The target is a TlpA family protein disulfide reductase from Alphaproteobacteria, or possibly one domain of it.

Target sequence: MIGCRKPRLWQAALLLCLAVAAGARAEPPKQLATGEMANFVFLKAPQPTPEVSFVDGENRPLGLERFRGKVLLINFWATWCAPCRKEMKELDDLQRQLGGAKFEVLAISADRQGPSVIDAFYDEVGIKHLAKYNDASMKTHRAFKSLGLPTTVLLDHQGQEIGRLVGPAIWNAKEALALVGHYVAAVP

Starting minibinder: MSEYEDYEDFDEDEEYTAEELRDFYMVFAEKLGLDVANKEYLESLGDYTAEELKELVKEQIRILKARQ

Predicted complex (target, then binder):
């Protein structure tokens, strides 16, 4: 009788230790979703992203794998989207401040006319740092289950979704720099 | 649109037409600060099934409640 109870108690203790270890995973830094980032919603844990295809400013096809190793701020927008247009200069400034080997703002336009209408918009409003990306099919927007434009999705450097913000925001505010900067600092 | 003015008018258990779900979608998209005026975007909603639209509306409501 004693030997059977000891293995079961040991097995239960082992399972408890594994459960405690699993439950000790790092919490998302929810305190960073404050001020101008108050509407940013963290996922409970990082999640894989859908396989997607879009084009660059020269209409060349690409996917998210091209950006592996960078934190990405994916912005779904269009030139005809009034609330999108209001945030584009702040996204451009965010790209100016944080862009480089470890970070990119990936502004993916839903314009059916392709990259040429992005060119005209960037010239009109003085966008200088954002690259040009387009998906005229809107399949990327739909694959991310976006609720509409604008929607902005934060990916870690491993290509997993951290969270998102539905609607417009001031993307060069100190809270946005702190939120995005937290993940950029984790890039090796 | 006057019939569906807030998320308390939405009954998750009720079966709605795709047109009714687009009306809910439009009301809540506006409250979220999303674009609701563009004809191309409205046409893209036609690619969604009624079930898919219902899931969009449910998610909109969840987010709006969390912002309160």
């Amino acid at each position: 009788m004693i030997g059977c109870r000891k293995p079961r108690l040991w097995q239960a203790a082992l399972l408890l230790c594994l459960a405690v270890a699993a439950g000790a995973r790092a919490e998302p830094p929810k305190q960073l979703a404050t001020g101008e980032m108050a509407n940013f919603v963290f996922l409970k844990a990082p999640q894989p992203t859908p396989e997607v295809s879009f084009v660059d400013g020269e209409n060349r096809p690409l996917g998210l794998e091209r950006f592996r190793g960078k934190v990405l701020l994916i912005n779904f927008w269009a030139t005809w989207c009034a609330p999108c247009r209001k945030e584009m200069k702040e996204l451009d400034d965010l790209q100016r401040q944080l862009g480089g080997a470890k970070f990119e703002v990936l502004a993916i336009s839903a314009d059916r006319q392709g990259p040429s209408v992005i060119d005209a918009f960037y010239d009109e409003v003085g966008i200088k740092h954002l690259a040009k990306y387009n998906d005229a099919s809107m399949k990327t927007h739909r694959a991310f289950k976006s609720l509409g434009l604008p929607t902005t999705v934060l990916l870690d450097h491993q290509g997993q979704e951290i969270g998102r913000l539905v609607g417009p925001a001031i993307w060069n505010a100190k809270e946005a720099l702190a939120l995005v900067g937290h993940y950029v600092a984790a890039v090796p | 649109m006057s019939e569906y003015e807030d998320y308390e008018d939405f009954d998750e258990d009720e079966e709605y037409t795709a047109e009714e779900l687009r009306d809910f979608y439009m009301v809540f998209a506006e409250k979220l600060g999303l674009d609701v005026a563009n004809k191309e975007y409205l046409e893209s909603l036609g690619d969604y099934t009624a079930e898919e639209l219902k899931e969009l509306v449910k998610e909109q409501i969840r987010i709006l409640k969390a912002r309160q």

None of the binders here has been made or tested, and every structure and binding effect is a computed prediction.

## Variant 1

We begin by changing the binder's Tyr25 to Leu and Arg67 to Trp. Tyr25, in helix 1, rests against target Leu147 and hydrogen-bonds to its backbone. Arg67, in helix 3, touches target Asn39 and bonds to the backbone of Val166.

The predicted outcome is a large loss of binding, so we keep the starting design. Trp67 still touches the target, now bonding to the Asn39 backbone, but Leu25 makes no lasting contact. Losing tyrosine's reach and hydroxyl is a plausible cause, though either substitution could contribute.

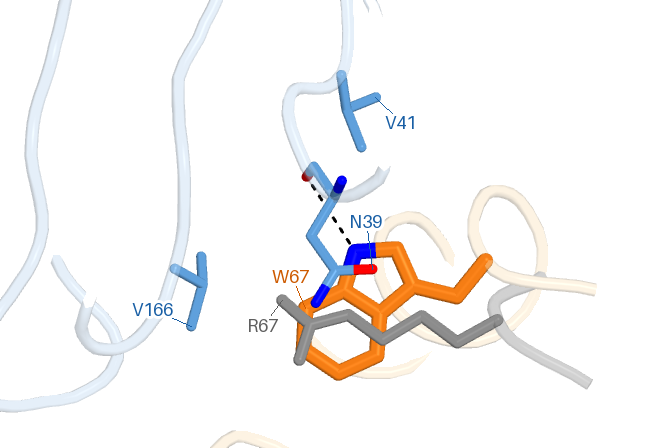
Arg67 to Trp near target Asn39, Val41 and Val166, with the old side chain in gray, the new one in orange and target residues in blue. In every panel, a dashed line is a polar contact in that particular model; the text goes by what most predictions agree on, which may be fewer bonds.

## Variant 2

Next come Asn38 to Val and Gln60 to Trp. Asn38, in the loop after helix 1, touches target Trp80, while Gln60, in helix 3, touches target Leu147.

Once these are introduced, the modelled interaction weakens, and we set them aside. Trp60 reaches target Leu147 and Val166, but Val38 leaves Trp80. The binder shifts, pulling its Leu34 off target Leu147 and Gly148, so the added bulk may displace existing packing.

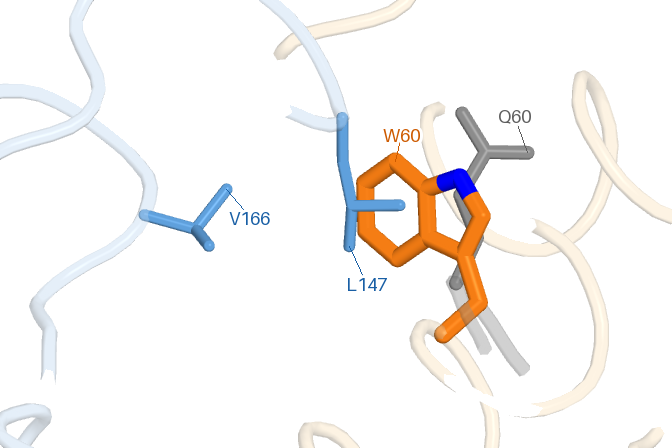
Gln60 to Trp beside target Leu147 and Val166.

## Variant 3

Now we try Tyr25 to Arg and Leu34 to Ser. Tyr25 bonds to the target's Leu147 backbone. Leu34, a loop residue, nestles against the target's stretch from Leu147 to Pro150 and against Val166.

With these in place, we expect much looser binding. Arg25 touches Leu147 without the hydrogen bond, Ser34 loses its hold, and the binder's Asp35 comes away from target Trp80, Cys81 and Pro83. A small polar side chain probably cannot fill this nonpolar site or steady the loop.

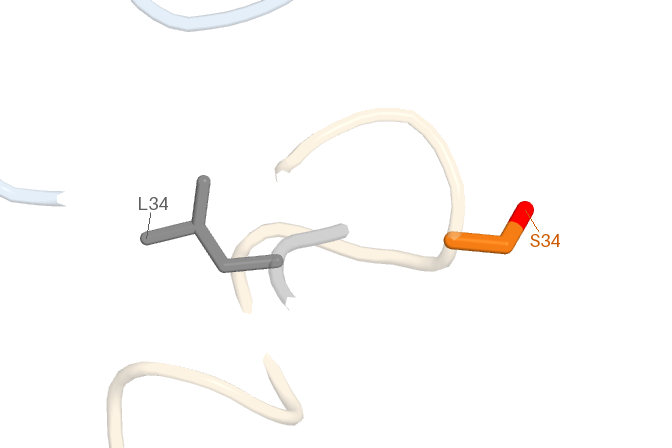
Leu34 to Ser, with the earlier binder overlaid on the new pose.

## Variant 4

Here we make Tyr41 to Leu and Arg67 to Tyr. The binder's Tyr41, in helix 2, lies against target Trp80 and Gly148, and Arg67 meets target Asn39 and Val166.

Provided both are present, the binder's hold is predicted to loosen sharply. Tyr67 preserves arginine's contacts, while Leu41 only grazes Trp80. Reduced packing there may matter, but so may the missing positive charge at 67.

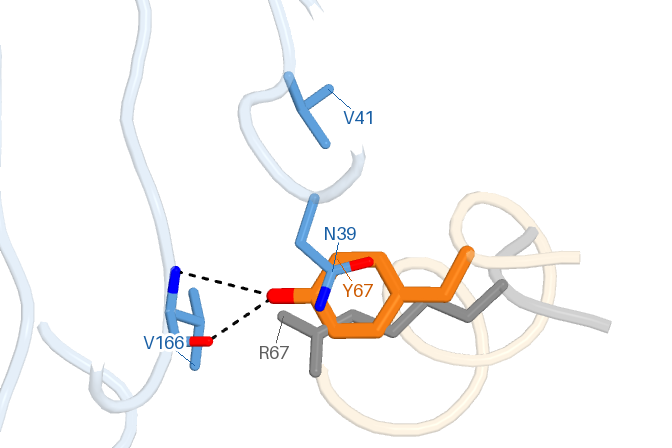
Arg67 to Tyr near target Asn39, Val41 and Val166.

## Variant 5

This variant combines Leu34 to Tyr with Glu52 to Thr. Leu34 occupies the nonpolar site by target Leu149, and Glu52, in helix 3, forms a salt bridge with target Arg142.

Versus the best design so far, it is predicted to be a far weaker binder. No reliable bound arrangement emerges, so we have no contacts to read. Tyrosine may be too large for the site, and threonine cannot form the salt bridge.

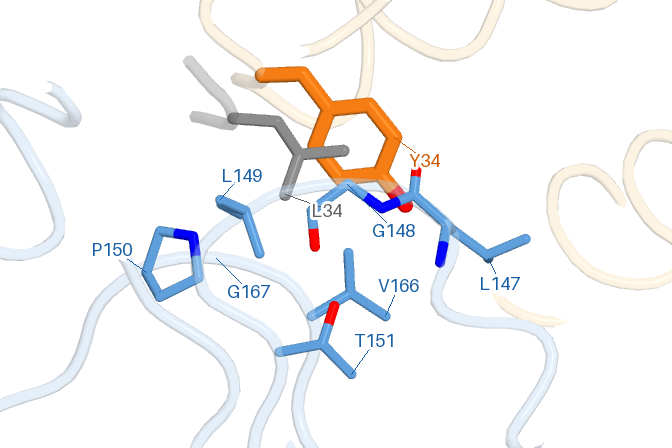
Leu34 to Tyr beside target Leu147 to Thr151, Val166 and Gly167.

## Variant 6

We repeat Leu34 to Tyr, this time with Tyr48 to Leu. Leu34 sits by target Leu149, and Tyr48, in the loop after helix 2, leans on target Arg142.

This one we drop, as its predicted binding is far worse. Again the placement is uncertain. The shared tyrosine at 34 is the natural suspect, although both variants also alter a partner of Arg142.

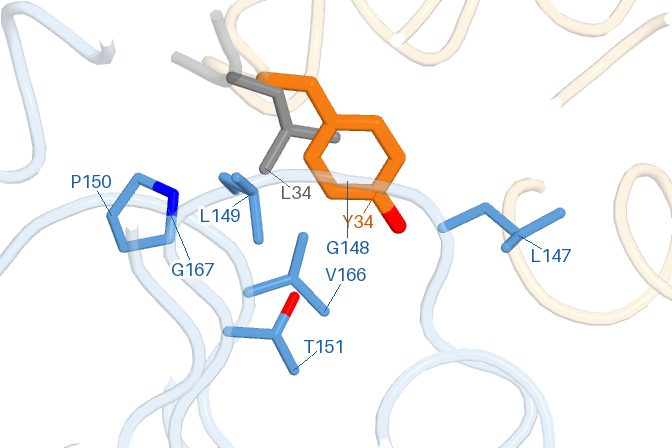
Leu34 to Tyr among target Leu147 to Thr151, Val166 and Gly167.

## Variant 7

Next are Asp35 to Val and Tyr48 to Glu. Asp35 touches target Trp80, Cys81 and Pro83, and its backbone hydrogen-bonds with that of target Leu149. Tyr48 rests on target Arg142.

The computed outcome is a large loss of binding. Val35 keeps those contacts, but Glu48 finds no steady partner, despite its charge complementing arginine. The binder shifts, and its Tyr25 and Leu34 both leave target Leu147. That separation may explain the loss, though we cannot tell which substitution drives it.

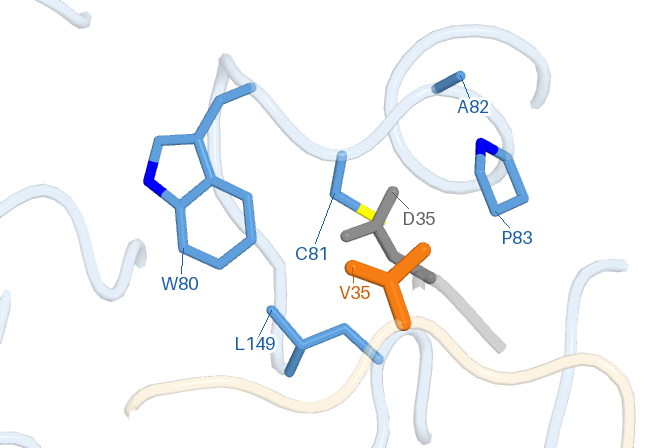
Asp35 to Val beside target Trp80, Cys81, Ala82, Pro83 and Leu149.

## Variant 8

Now we make Leu34 to Ala and Tyr41 to Lys. Leu34 covers target Leu147 to Pro150 and Val166, and Tyr41 touches target Trp80 and Gly148.

Once both are introduced, the predicted interaction weakens greatly. Ala34 reaches only Gly148, and Lys41 merely brushes Trp80. The binder's Asp35 again loses target Trp80 and Cys81, as it did with serine at 34, suggesting that leucine helps seat the loop.

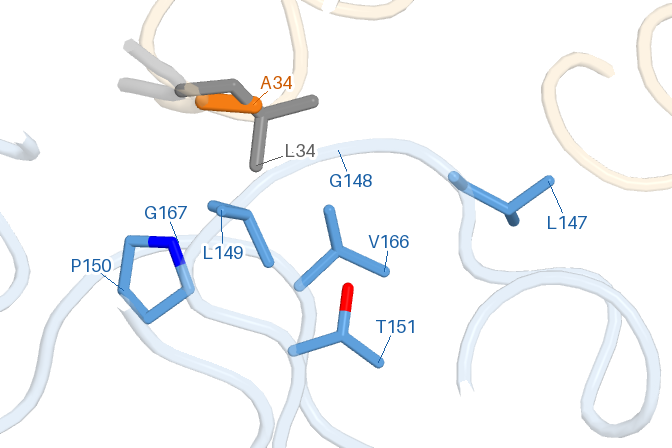
Leu34 to Ala beside target Leu147 to Thr151, Val166 and Gly167.

## Variant 9

In helix 3 we change Leu56 to Met and Ala66 to Met. Leu56 touches target Leu147, while Ala66 has no lasting target contact.

With this pair, we expect tighter binding, and it becomes the best design so far. Met56 stays on Leu147, and Met66 now reaches target Val41. A long, flexible, nonpolar side chain plausibly extends the interface without disturbing it, though neither substitution is tried alone.

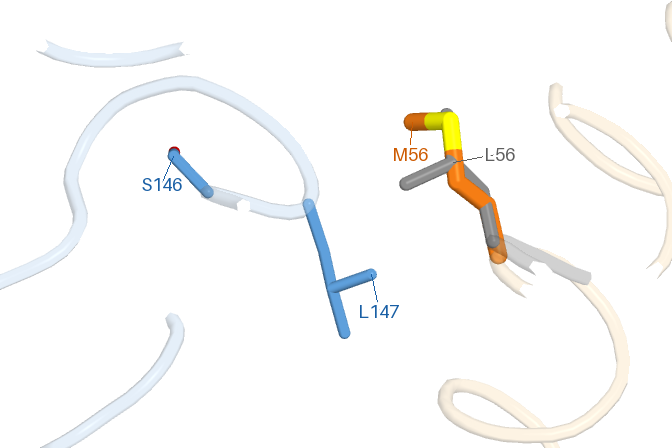
Leu56 to Met beside target Ser146 and Leu147.

## Variant 10

Carrying both methionines forward, we try Tyr25 to Val and Tyr41 to Asp. Tyr25 bonds to the target's Leu147 backbone, and Tyr41 now touches target Trp80 and His141.

Provided these are present, the modelled hold loosens, and we discard them. Asp41 gains a salt bridge with target Arg112, but Val25 loses steady contact. The new charge pair apparently cannot make up for what the tyrosines supplied.

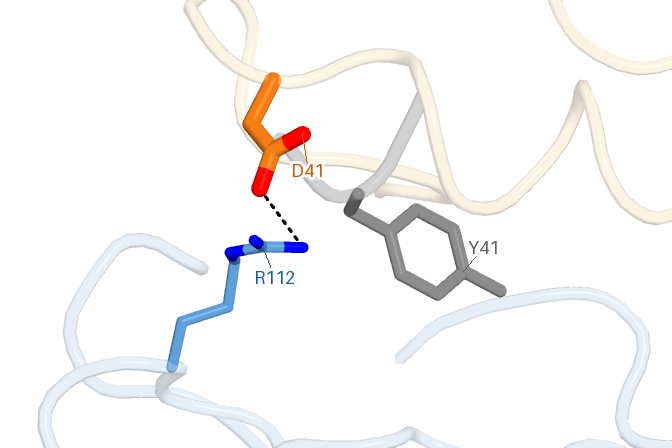
Tyr41 to Asp near target Arg112, with the earlier binder overlaid on the new pose.

## Variant 11

Next come Leu32 to Lys and Glu59 to Pro. Leu32, in helix 1, lies against target Val166, and Glu59, in helix 3, against target Leu147.

Against the best design so far, this is predicted to bind far more weakly, and its position on the target is unresolved. Lysine brings charge to a nonpolar contact, and proline tends to break helices, so either could be responsible.

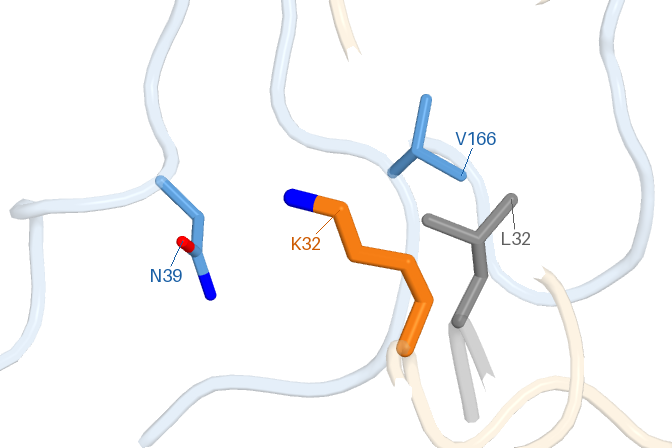
Leu32 to Lys near target Asn39 and Val166.

## Variant 12

Here we make Asp6 to Thr and Ser44 to Asp. Asp6, in a loop near the binder's N-terminus, has no stable target contact. Ser44, in helix 2, just grazes target Met138.

This one is a keeper, with better predicted binding, and becomes the best design so far. Thr6 stays off the interface, while Asp44 settles against Met138. The binder's Tyr41 gains target Leu149, and its Asp35 bonds to the target's Ala82 backbone, though its Asp47 loses a bond to target Arg142. Better seating of helix 2 is a plausible reason, but Thr6 could contribute indirectly.

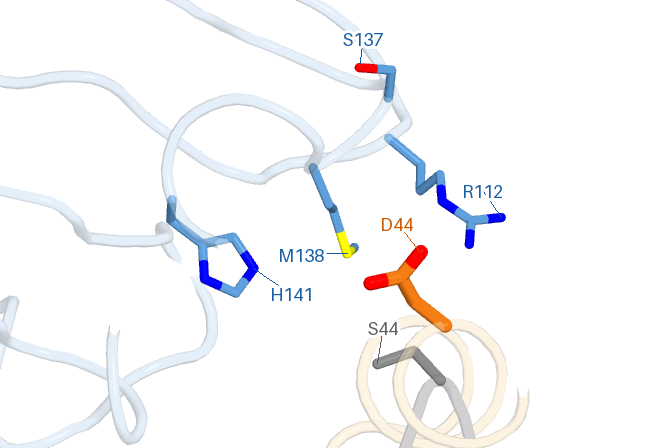
Ser44 to Asp near target Arg112, Ser137, Met138 and His141.

## Variant 13

Building on that design, we try Tyr41 to Ala and Ile63 to Leu. Tyr41 touches target Trp80, His141 and Leu149, and Ile63, in helix 3, touches target Val166.

The predicted outcome is no real change in binding, so we adopt neither. Leu63 keeps Val166, and Ala41 retains only Trp80. The binder's Asp44 gains hydrogen bonds to target His141 and Arg142, perhaps compensating, while its Glu52 loses the salt bridge. The ring at 41 appears dispensable here, so the earlier losses may owe much to the accompanying substitutions.

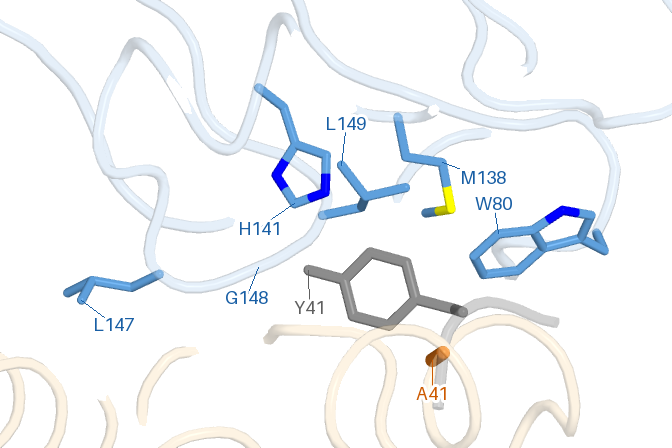
Tyr41 to Ala near target Trp80, Met138, His141 and Leu147 to Leu149.

## Variant 14

Now we pair Asp35 to Glu with Ile63 to Leu. Asp35 lies against target Trp80, Cys81 and Pro83 and bonds to the Ala82 and Leu149 backbones. Ile63 touches target Val166.

Once these are introduced, the modelled interaction persists essentially unaltered, and we leave them out. Glu35 gives up only the Ala82 bond, Leu63 stays on Val166, and the binder's Glu43 gains a salt bridge with target Arg112. Both substitutions conserve their chemistry, which probably explains the tolerance.

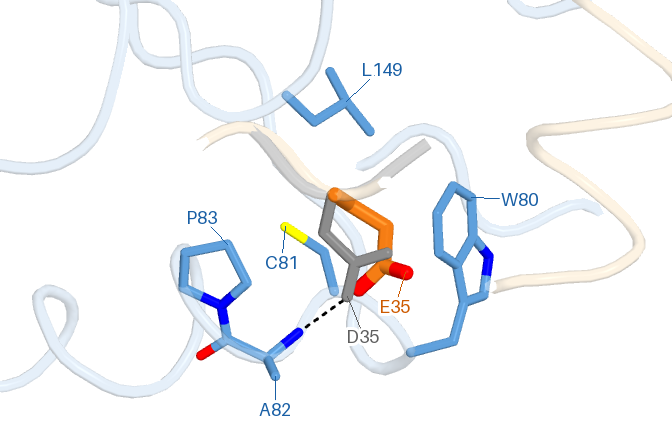
Asp35 to Glu beside target Trp80, Cys81, Ala82, Pro83 and Leu149.

## Variant 15

We take Asp35 to Glu again, adding Asp47 to Glu. Asp35 sits against the target's Trp80 loop, while Asp47, in helix 2, only skims target Arg142.

With these, we expect steady binding, and the best design so far stands. Glu35 behaves as before, and Glu47 remains marginal. An extra methylene seems to matter little at either position.

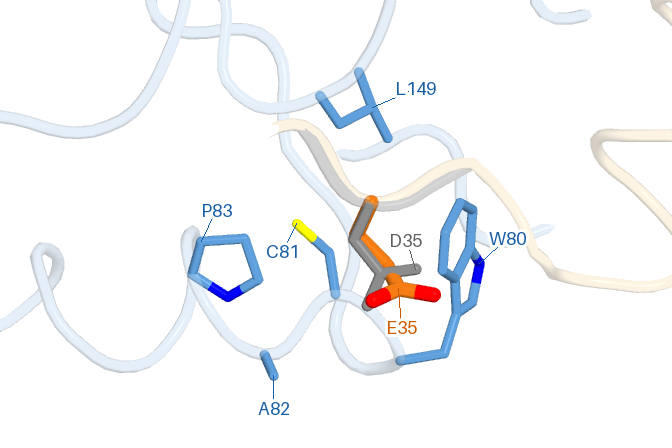
Asp35 to Glu near target Trp80 to Pro83 and Leu149.

## Variant 16

Here we make Tyr25 to Trp and Asp44 to Met. Tyr25 touches target Leu147 and bonds to its backbone, and Asp44 rests on target Met138.

Provided both are present, the predicted hold loosens greatly. Each new residue keeps its neighbor, but Trp25 lacks the hydrogen bond. The binder shifts, taking its Leu34 off target Leu147 and its Tyr41 off target His141. The missing bond and the added bulk are both plausible causes.

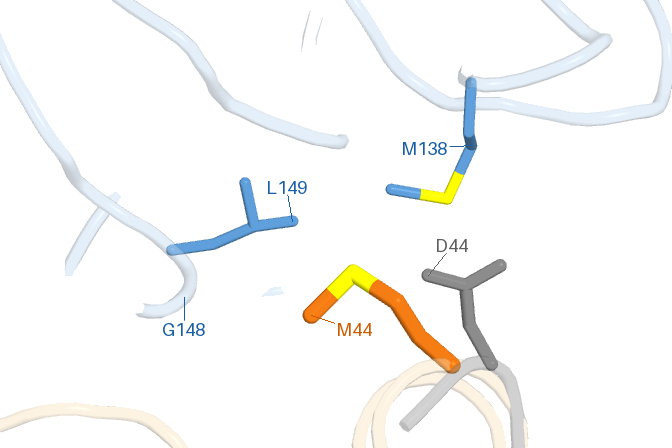
Asp44 to Met near target Met138, Gly148 and Leu149, with the earlier binder overlaid on the new pose.

## What this target wants

The best design overall is variant 12, carrying Asp6 to Thr, Ser44 to Asp, Leu56 to Met and Ala66 to Met. It is predicted to bind better than the starting design, with a confidently modelled interface.

Final sequence: MSEYETYEDFDEDEEYTAEELRDFYMVFAEKLGLDVANKEYLEDLGDYTAEELKEMVKEQIRILKMRQ

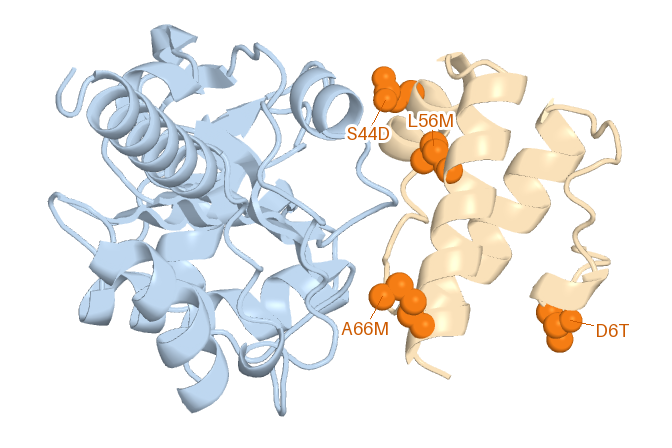
The final complex, with the target in pale blue, the binder in pale orange and the side chains that differ from the start as orange spheres.

Since substitutions always come in pairs, our lessons about single positions are inferences. The predictions favor a binder that grips the target's loop from Leu147 to Pro150 and the nearby Val166. They favor leucine at binder position 34, where smaller and larger replacements all accompany heavy losses, and tyrosine at 25, whose bond to the Leu147 backbone no replacement reproduces. At 35, Asp or Glu fits against target Trp80, Cys81 and Pro83 while pairing backbones with Leu149.

Around that center, the predictions favor nonpolar side chains at binder positions 32 and 63 against target Val166, and methionines at 56 and 66 against target Leu147 and Val41. They also support keeping Asp44 by target Met138, Tyr48 and Glu52 by target Arg142, and Arg67 by target Asn39. Position 41 can shrink to alanine, at least alongside Asp44 and Leu63, and 47 accepts either acid.

What they disfavor is charge at 32 together with proline in helix 3, and bulky additions that come with a shift off target Leu147. A new salt bridge or a larger contact at the edge is unlikely to pay if that central grip is weakened.